Designing a minibinder against translation initiation factor IF-1

This site on bacterial translation initiation factor IF-1 poses a mixed chemical problem. Arginines and acidic side chains share the surface with exposed backbone and with nonpolar residues such as methionine, phenylalanine and valine. Covering a nonpolar group is generally favorable, but covering a charged or polar one strips away its water, a cost that a suitable partner must repay.

The target sequence is: MSKNDVIEMQGVVLEALPNATFQVELESGHKILAHISGKLRMNFIRILPGDKVKVELSPYDLTRGRIIWRDK

The starting design, a 93-residue minibinder that meets the target with its first two helices, is: SLERTMAIEDLLLELMDRTGTRLERARKMEQTDETKRHIDAAVAVIELIDEALDRLFRGNTDIRGQYDRIVALRRYMDGGDLAILEKLRRLLQ

This is the structural model for those sequences.
């Protein structure tokens, strides 16, 4: 099982959606749908509109991602 | 298929969010041996879901191992969680 490279980008959360999912505007200007990573969820990291986040983009759908970090 | 994969992802995300909410509540309760076991189980479920989502995210559709390990923790779940697991079972057949 090989290790896959994923694209990491920064963005700003525009809207919180159900099931810990978020609309995020990437630094490129593109908007994606991202879910919170399990690690952030376990640590009760609140993601709010306006937060700066780092996301991993899906190699199969660049409009979907996973939030892996939140700037405080 | 893409449609099937998206349905699986949505169910996993729902289960992860439900489990996270229970974990948050459990950590605020008086910490007994039973509460600690529920916390450990919730953490394990979230880790397994995150691993499954990561595999799907990277194009690896074989998540049966993660699914079976989540099912092994079903004693710590409620009816809503079990309904999600049943829907997942059908999609993974």
């Amino acid at each position: 099982m090989s290790k896959n490279d994923v694209i990491e980008m920064q963005g700003v959360v525009l809207e919180a959606l159900p099931n810990a999912t978020f609309q995020v505007e990437l630094e490129s200007g593109h908007k994606i749908l991202a879910h919170i990573s399990g690690k952030l969820r376990m640590n009760f990291i609140r993601i709010l509109p306006g937060d700066k986040v780092k996301v991993e983009l899906s190699p199969y759908d660049l409009t979907r991602g996973r939030i892996i970090w939140r700037d405080k | 298929s893409l449609e099937r994969t998206m349905a699986i992802e949505d169910l996993l995300l729902e289960l992860m969010d439900r489990t996270g909410t229970r974990l948050e509540r459990a950590r605020k309760m008086e910490q007994t041996d039973e509460t600690k076991r529920h916390i450990d189980a919730a953490v394990a479920v979230i880790e397994l879901i995150d691993e499954a989502l990561d595999r799907l995210f990277r194009g690896n559709t074989d998540i049966r191992g993660q699914y079976d390990r989540i099912v092994a923790l079903r004693r710590y779940m409620d009816g809503g969680d079990l309904a999600i697991l049943e829907k997942l079972r059908r999609l993974l057949q």

All structures and outcomes here are computed, so each verdict on binding describes the quality of a predicted interface and has not been checked by experiment. Each mutant is made from the running best and compared with it, and every edit is to the binder.

1. The first mutant carries F57M, in helix 2. The binder's F57 rests its ring against target V6, E56, L57, S58 and G65. On the matter of F57M, predicted binding improves greatly, and this mutant becomes the running best. M57 still touches target V6, S58 and G65, trades E56 and L57 for R66, and adds a backbone hydrogen bond with S58. Nearby, binder L53 settles against target H35, while binder R58 meets target V6 and moves away from the like charge of target R66. A flexible, unbranched chain probably fits here better than a rigid ring, letting this stretch of helix seat more comfortably.

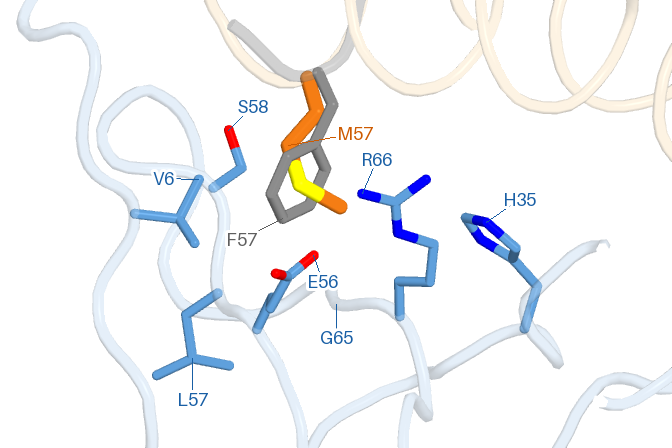
F57M with target V6, H35, E56, L57, S58, G65 and R66, showing the old side chain in gray, the new one in orange and target residues in blue. Dashes in these pictures mark polar contacts in a single prediction; some don't hold up in repeat predictions, and the text doesn't count them.

2. Q31P falls in a binder loop, where Q31 makes no lasting contact with the target. As for what Q31P does, it leaves predicted binding about the same, and the edit is not kept. P31 has no stable partner on the target either. Proline restricts the backbone, but this loop appears to accept the restriction without passing it on to the interface.

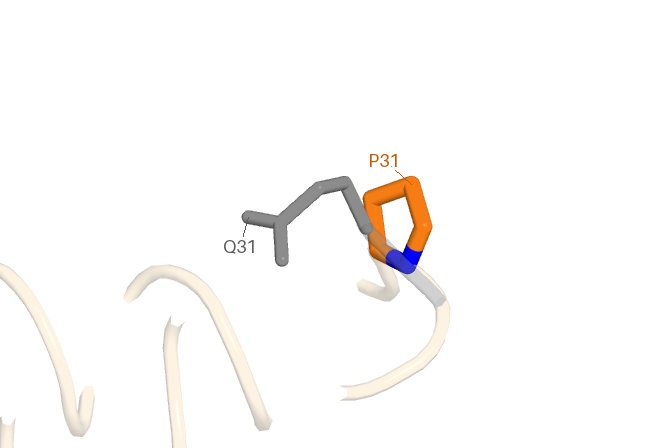
Q31P in the binder, with no target residue near enough to be drawn.

3. M57V changes the helix 2 methionine that touches target V6, S58, G65 and R66 and shares a backbone hydrogen bond with S58. Owing to M57V, the modelled complex weakens sharply, so M57 stays. V57 only grazes target S58. Valine is short and branches close to the backbone, so it probably cannot span the gap. Phenylalanine, methionine and valine are all nonpolar, which suggests that reach and shape are what separate them here.

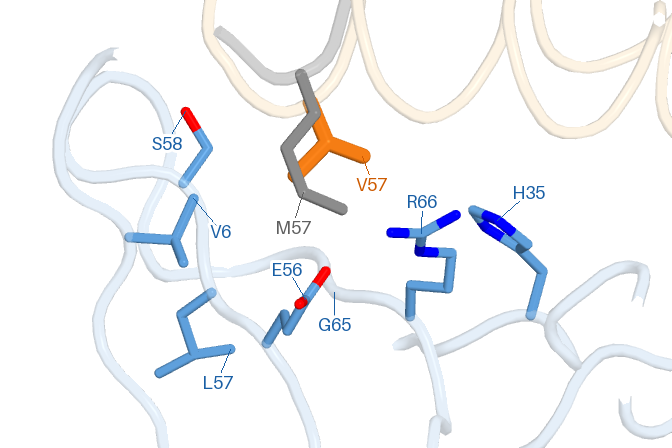
M57V among target V6, H35, E56, L57, S58, G65 and R66.

4. D50Y is also in helix 2. Binder D50 sits against target G38, hydrogen-bonds to its backbone and forms a salt bridge with target R66. If you make D50Y in this binder, predicted binding goes down steeply, and D50 is retained. The tyrosine cannot be placed reliably, so there are no new contacts to interpret. The likely explanation is that a small carboxylate can serve both a backbone amide and an arginine, whereas a bulky neutral ring gives up the charge and may not fit.

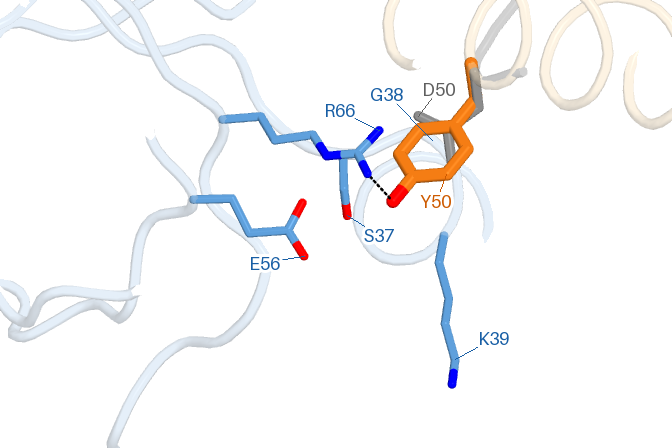
D50Y beside target S37, G38, K39, E56 and R66.

5. E24I alters helix 1, where binder E24 lies against target F44 and forms a salt bridge with target R46. If the binder is edited by E24I, it is expected to bind less strongly, so the edit is set aside. I24 still touches F44 but cannot pair with R46, and binder L23 loses its own contact with F44. Farther off, binder R58 shifts its hydrogen bond from the backbone of target N4 to that of K3. Glutamate seems to do double duty, offering its methylenes to the ring and its charge to the arginine, and isoleucine replaces only the nonpolar part.

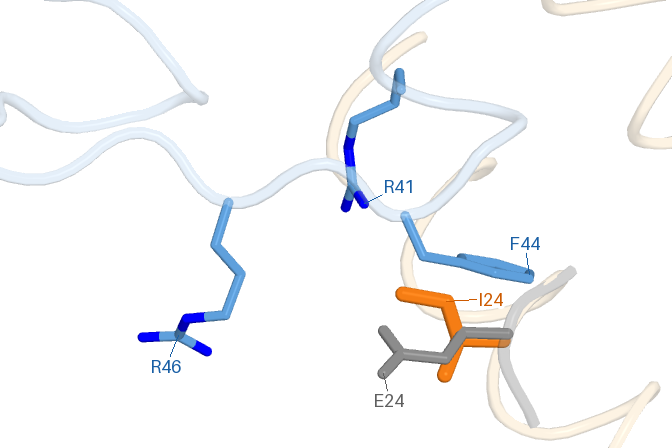
E24I next to target R41, F44 and R46.

6. M16K replaces a binder methionine in helix 1 that leans on target I36. Once M16K is introduced, the predicted interaction weakens greatly, and the running best keeps M16. K16 hydrogen-bonds to the backbone of target I36, but binder D17 loses its backbone hydrogen bond with target R41, binder L23 leaves target F44, and binder D50 no longer nestles against target G38. Putting a charge in a nonpolar contact probably costs more than the new hydrogen bond repays, and it may disturb the seating of both helices.

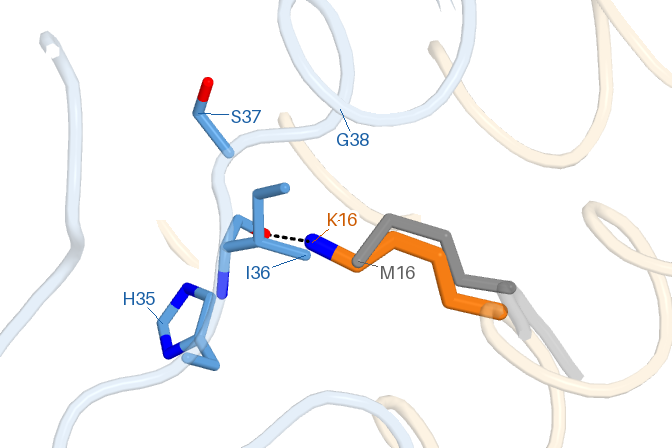
M16K alongside target H35, I36, S37 and G38.

7. R58F is in helix 2, where binder R58 hydrogen-bonds to the backbone of target N4 and touches target V6. In the case of R58F, predicted binding suffers, and R58 stays. F58 lies against target K3, V6 and P59, and binder D54 gains a salt bridge with K3. However, the hydrogen bond to N4 is gone, and binder M57 loses contact with target V6 and R66. The ring appears to win its contacts at its neighbor's expense.

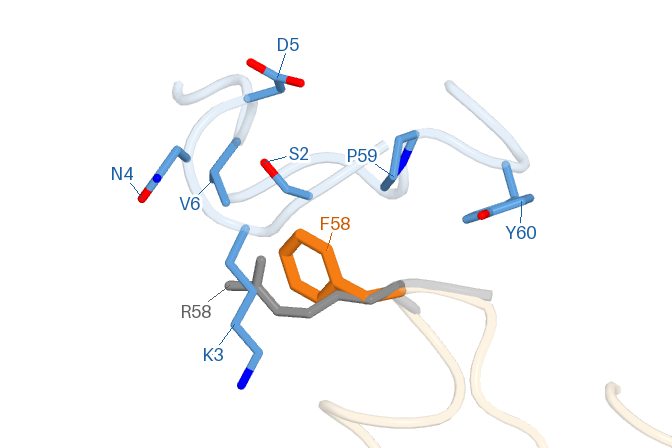
R58F with target K3, N4, V6, P59 and their neighbors.

8. E9H changes a binder glutamate in helix 1 that forms a salt bridge with target R64. Let's talk about the effect of E9H: it hurts predicted binding, and the edit is dropped. H9 merely brushes target H35 and R64. Histidine is mostly uncharged at neutral pH, so the loss most likely comes from giving up a charge pair with little in return.

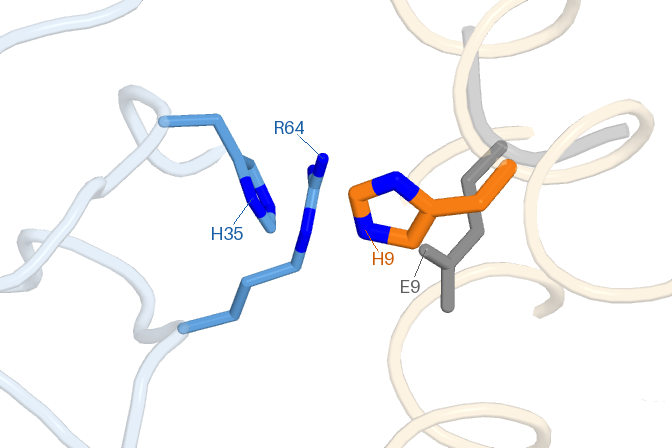
E9H near target H35 and R64.

9. D54P lies in helix 2. Binder D54 rests against target R66 and forms a salt bridge with it, but is also close to the like charge of target E56. Owing to D54P, the computed complex weakens, so D54 remains. P54 touches R66 without the salt bridge. Binder M57 loses target V6, binder R58 loses its hydrogen bond to target N4, and binder E14 loses target N19. Proline lacks the amide hydrogen that a helix uses, so distortion and the lost charge pair together probably outweigh any relief from repulsion.

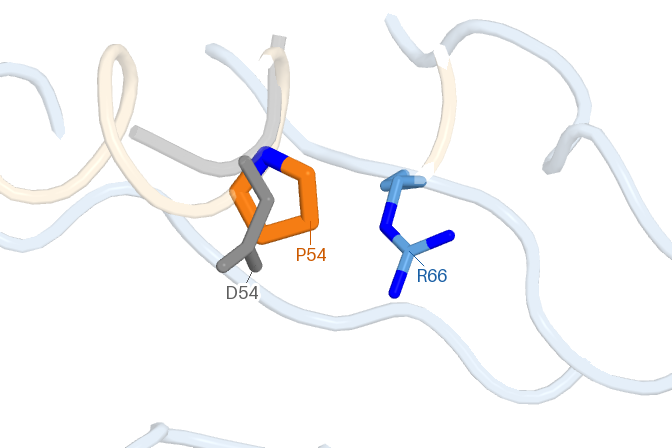
D54P beside target R66.

10. R58E reverses the charge of the binder arginine that contacts target V6 and the backbone of target N4. If you make R58E, predicted binding falls a long way, and the running best is unchanged. E58 hydrogen-bonds to target S2 instead, and binder M57 again loses target V6. A carboxylate cannot donate a hydrogen bond to a backbone carbonyl as arginine can. It may also be unwelcome near target D5, although the contacts do not establish that repulsion.

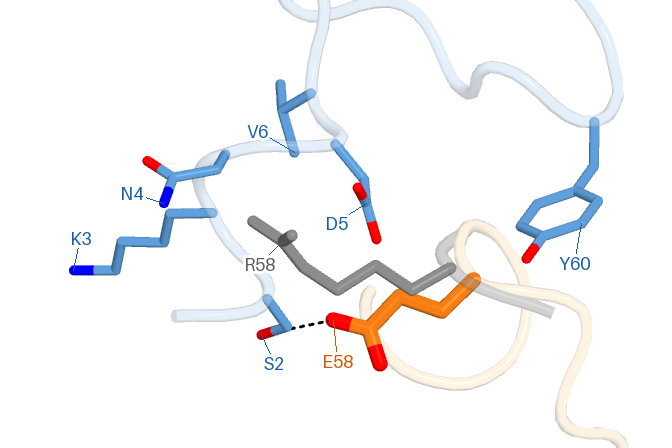
R58E with target S2, K3, N4, D5, V6 and Y60.

11. R58Q puts a neutral amide in place of the same binder arginine, the partner of target N4 and V6. Edited by R58Q, the binder is predicted to hold the target less strongly, so R58 is kept. Q58 makes only glancing contact with target N4 and Y60, and binder M57 once more loses target V6. All three replacements give up both that contact and the hydrogen bond to N4, suggesting that arginine's long reach helps hold the target's N-terminal segment against the methionine.

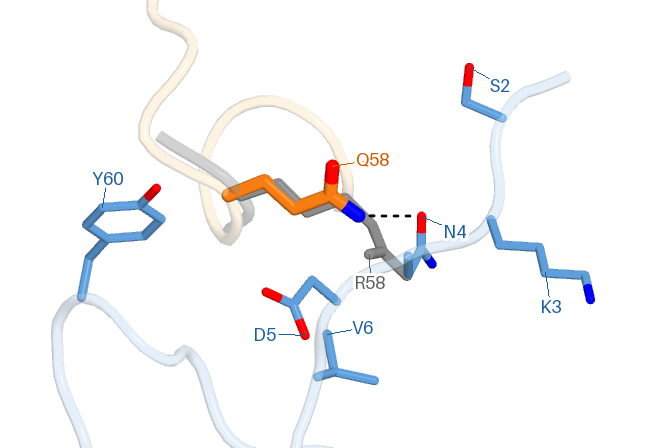
R58Q with target S2, K3, N4, D5, V6 and Y60.

12. L53I exchanges a binder leucine in helix 2, which rests on target H35, for its isomer. Once L53I is introduced, the predicted interaction strengthens, and this mutant becomes the running best, carrying F57M as well. I53 itself only skims H35, but binder E24 gains a salt bridge with target R41, and binder D50 gains a backbone hydrogen bond with target R66. The residue's own contacts do not explain the gain. Moving the branch point may adjust how the helices sit, to the benefit of other positions.

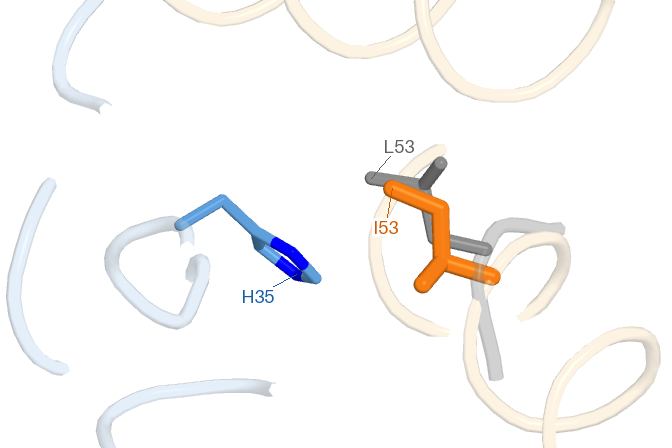
L53I next to target H35.

13. M6R comes early in helix 1, where binder M6 lies against target R64. On the matter of M6R, modelled binding improves, and the edit joins F57M and L53I in the running best. R6 keeps the contact with R64 and adds a salt bridge with target D61 and a hydrogen bond to target T63. These apparently outweigh both the nearness of R64's positive charge and the loss of the salt bridge between binder E24 and target R41. Arginine's stem can stand in for methionine while its tip reaches polar partners.

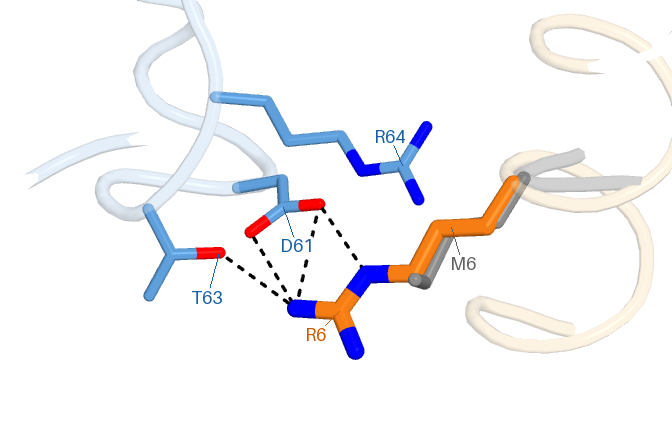
M6R with target D61, T63 and R64.

14. D17W is in helix 1. Binder D17 touches target N19 and holds target R41 through a salt bridge and a backbone hydrogen bond. As for D17W, it hurts predicted binding and is not carried forward. W17 spreads over target N19, A20 and R41 and keeps the backbone hydrogen bond, but the salt bridge disappears and binder E14 loses touch with N19. Broader coverage seems a poor exchange for a charge matched to the arginine.

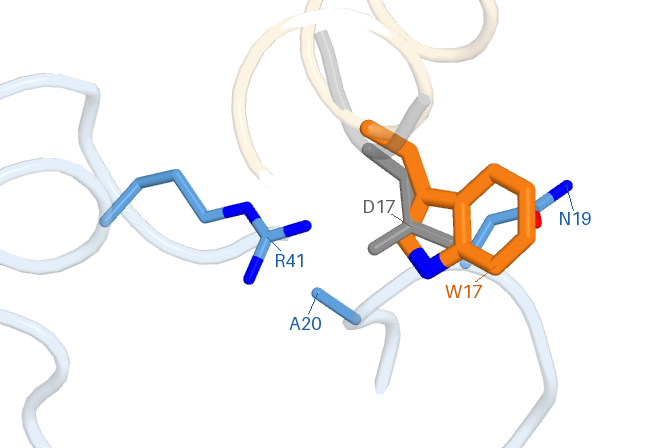
D17W beside target N19, A20 and R41.

15. D10W replaces a binder aspartate in helix 1 that, in the running best, forms a salt bridge with target R64. Owing to D10W, the predicted complex weakens severely, and D10 stays. W10 lies against target N19 instead, while binder L2 loses contact with target D61 and binder R6 loses its hydrogen bond to target T63. Besides removing a charge pair, the large ring may push the start of the helix off this part of the target.

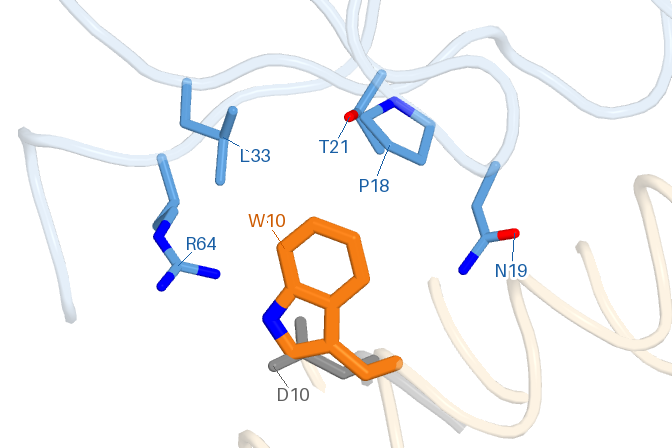
D10W among target P18, N19, T21, L33 and R64.

16. T21Y changes the binder's T21, a helix 1 residue that hydrogen-bonds to target R41. If you make T21Y, predicted binding stays roughly put, and so does the running best. Y21 has only a faint contact with R41, while binder E24 regains its salt bridge with that arginine. The salt bridge could be compensating, or the threonine's hydrogen bond may simply be worth little.

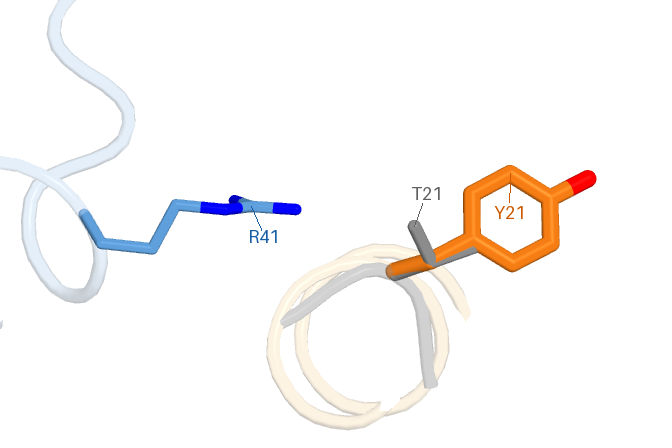
T21Y near target R41.

17. T21K places a positive charge at the same binder position, where threonine hydrogen-bonds to target R41. If the binder is edited by T21K, it is expected to bind about as strongly, and T21 is left in place. K21 hardly meets R41, and no compensating contact appears. Taken with the tyrosine mutant, this suggests that the hydrogen bond is dispensable and that longer side chains can turn toward solvent.

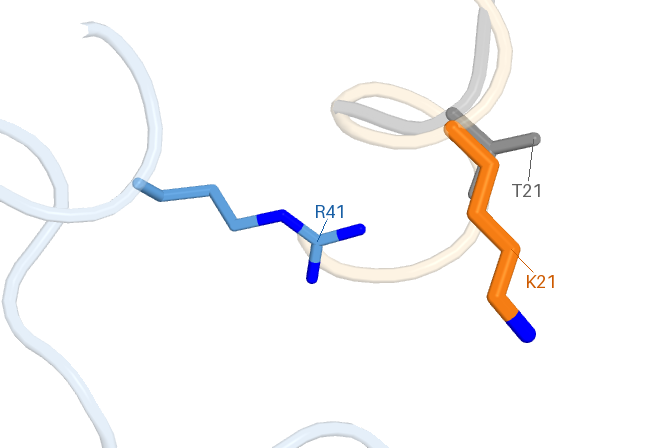
T21K near target R41.

18. D10G removes the binder side chain at position 10 of helix 1, a salt-bridge partner of target R64. Once D10G is introduced, the computed interaction weakens, so D10 is retained. G10 makes no persistent contact with the target. Both replacements at this position lose the salt bridge, which points to the charge as the common cause. Glycine may also loosen the helix, while tryptophan's bulk plausibly explains its larger penalty.

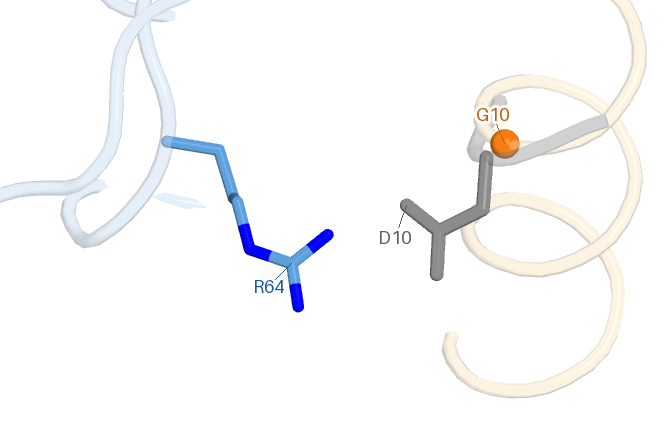
D10G next to target R64.

The overall best is mutant 13, which combines F57M, L53I and M6R. It ranks far above the starting design in predicted binding, and its interface is modelled with confidence.

Its sequence is: SLERTRAIEDLLLELMDRTGTRLERARKMEQTDETKRHIDAAVAVIELIDEAIDRLMRGNTDIRGQYDRIVALRRYMDGGDLAILEKLRRLLQ

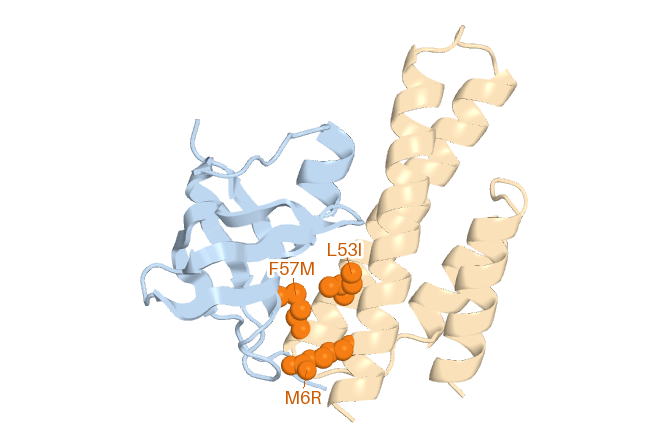
The whole final complex, with the target in pale blue, the binder in pale orange and the side chains changed by M6R, L53I and F57M as orange spheres.

What this target wants, as far as the predictions go, is first a set of acidic partners for its arginines. They favor binder E9 and D10 facing target R64, binder D17 facing target R41, binder E24 facing target R46, and binder D50 and D54 facing target R66, with the compact D50 also meeting the backbone of target G38. Arginine is favored at binder position 6, where it reaches target D61 and T63, and at position 58, where it reaches the backbone of target N4.

Among the nonpolar positions, the predictions favor a long, flexible methionine at binder position 57 beside target V6 and S58, methionine over lysine at 16, and isoleucine over leucine at 53. Binder L23, V43 and I46 cover target M42 in the model, though no mutant tests them, while binder positions 21 and 31 tolerate the edits tried. The predictions argue against trading a paired carboxylate for bulk, shortening the side chain at 57, putting a positive charge at 16 or a negative one at 58, and placing proline or glycine at the helical salt-bridge positions where they were tried.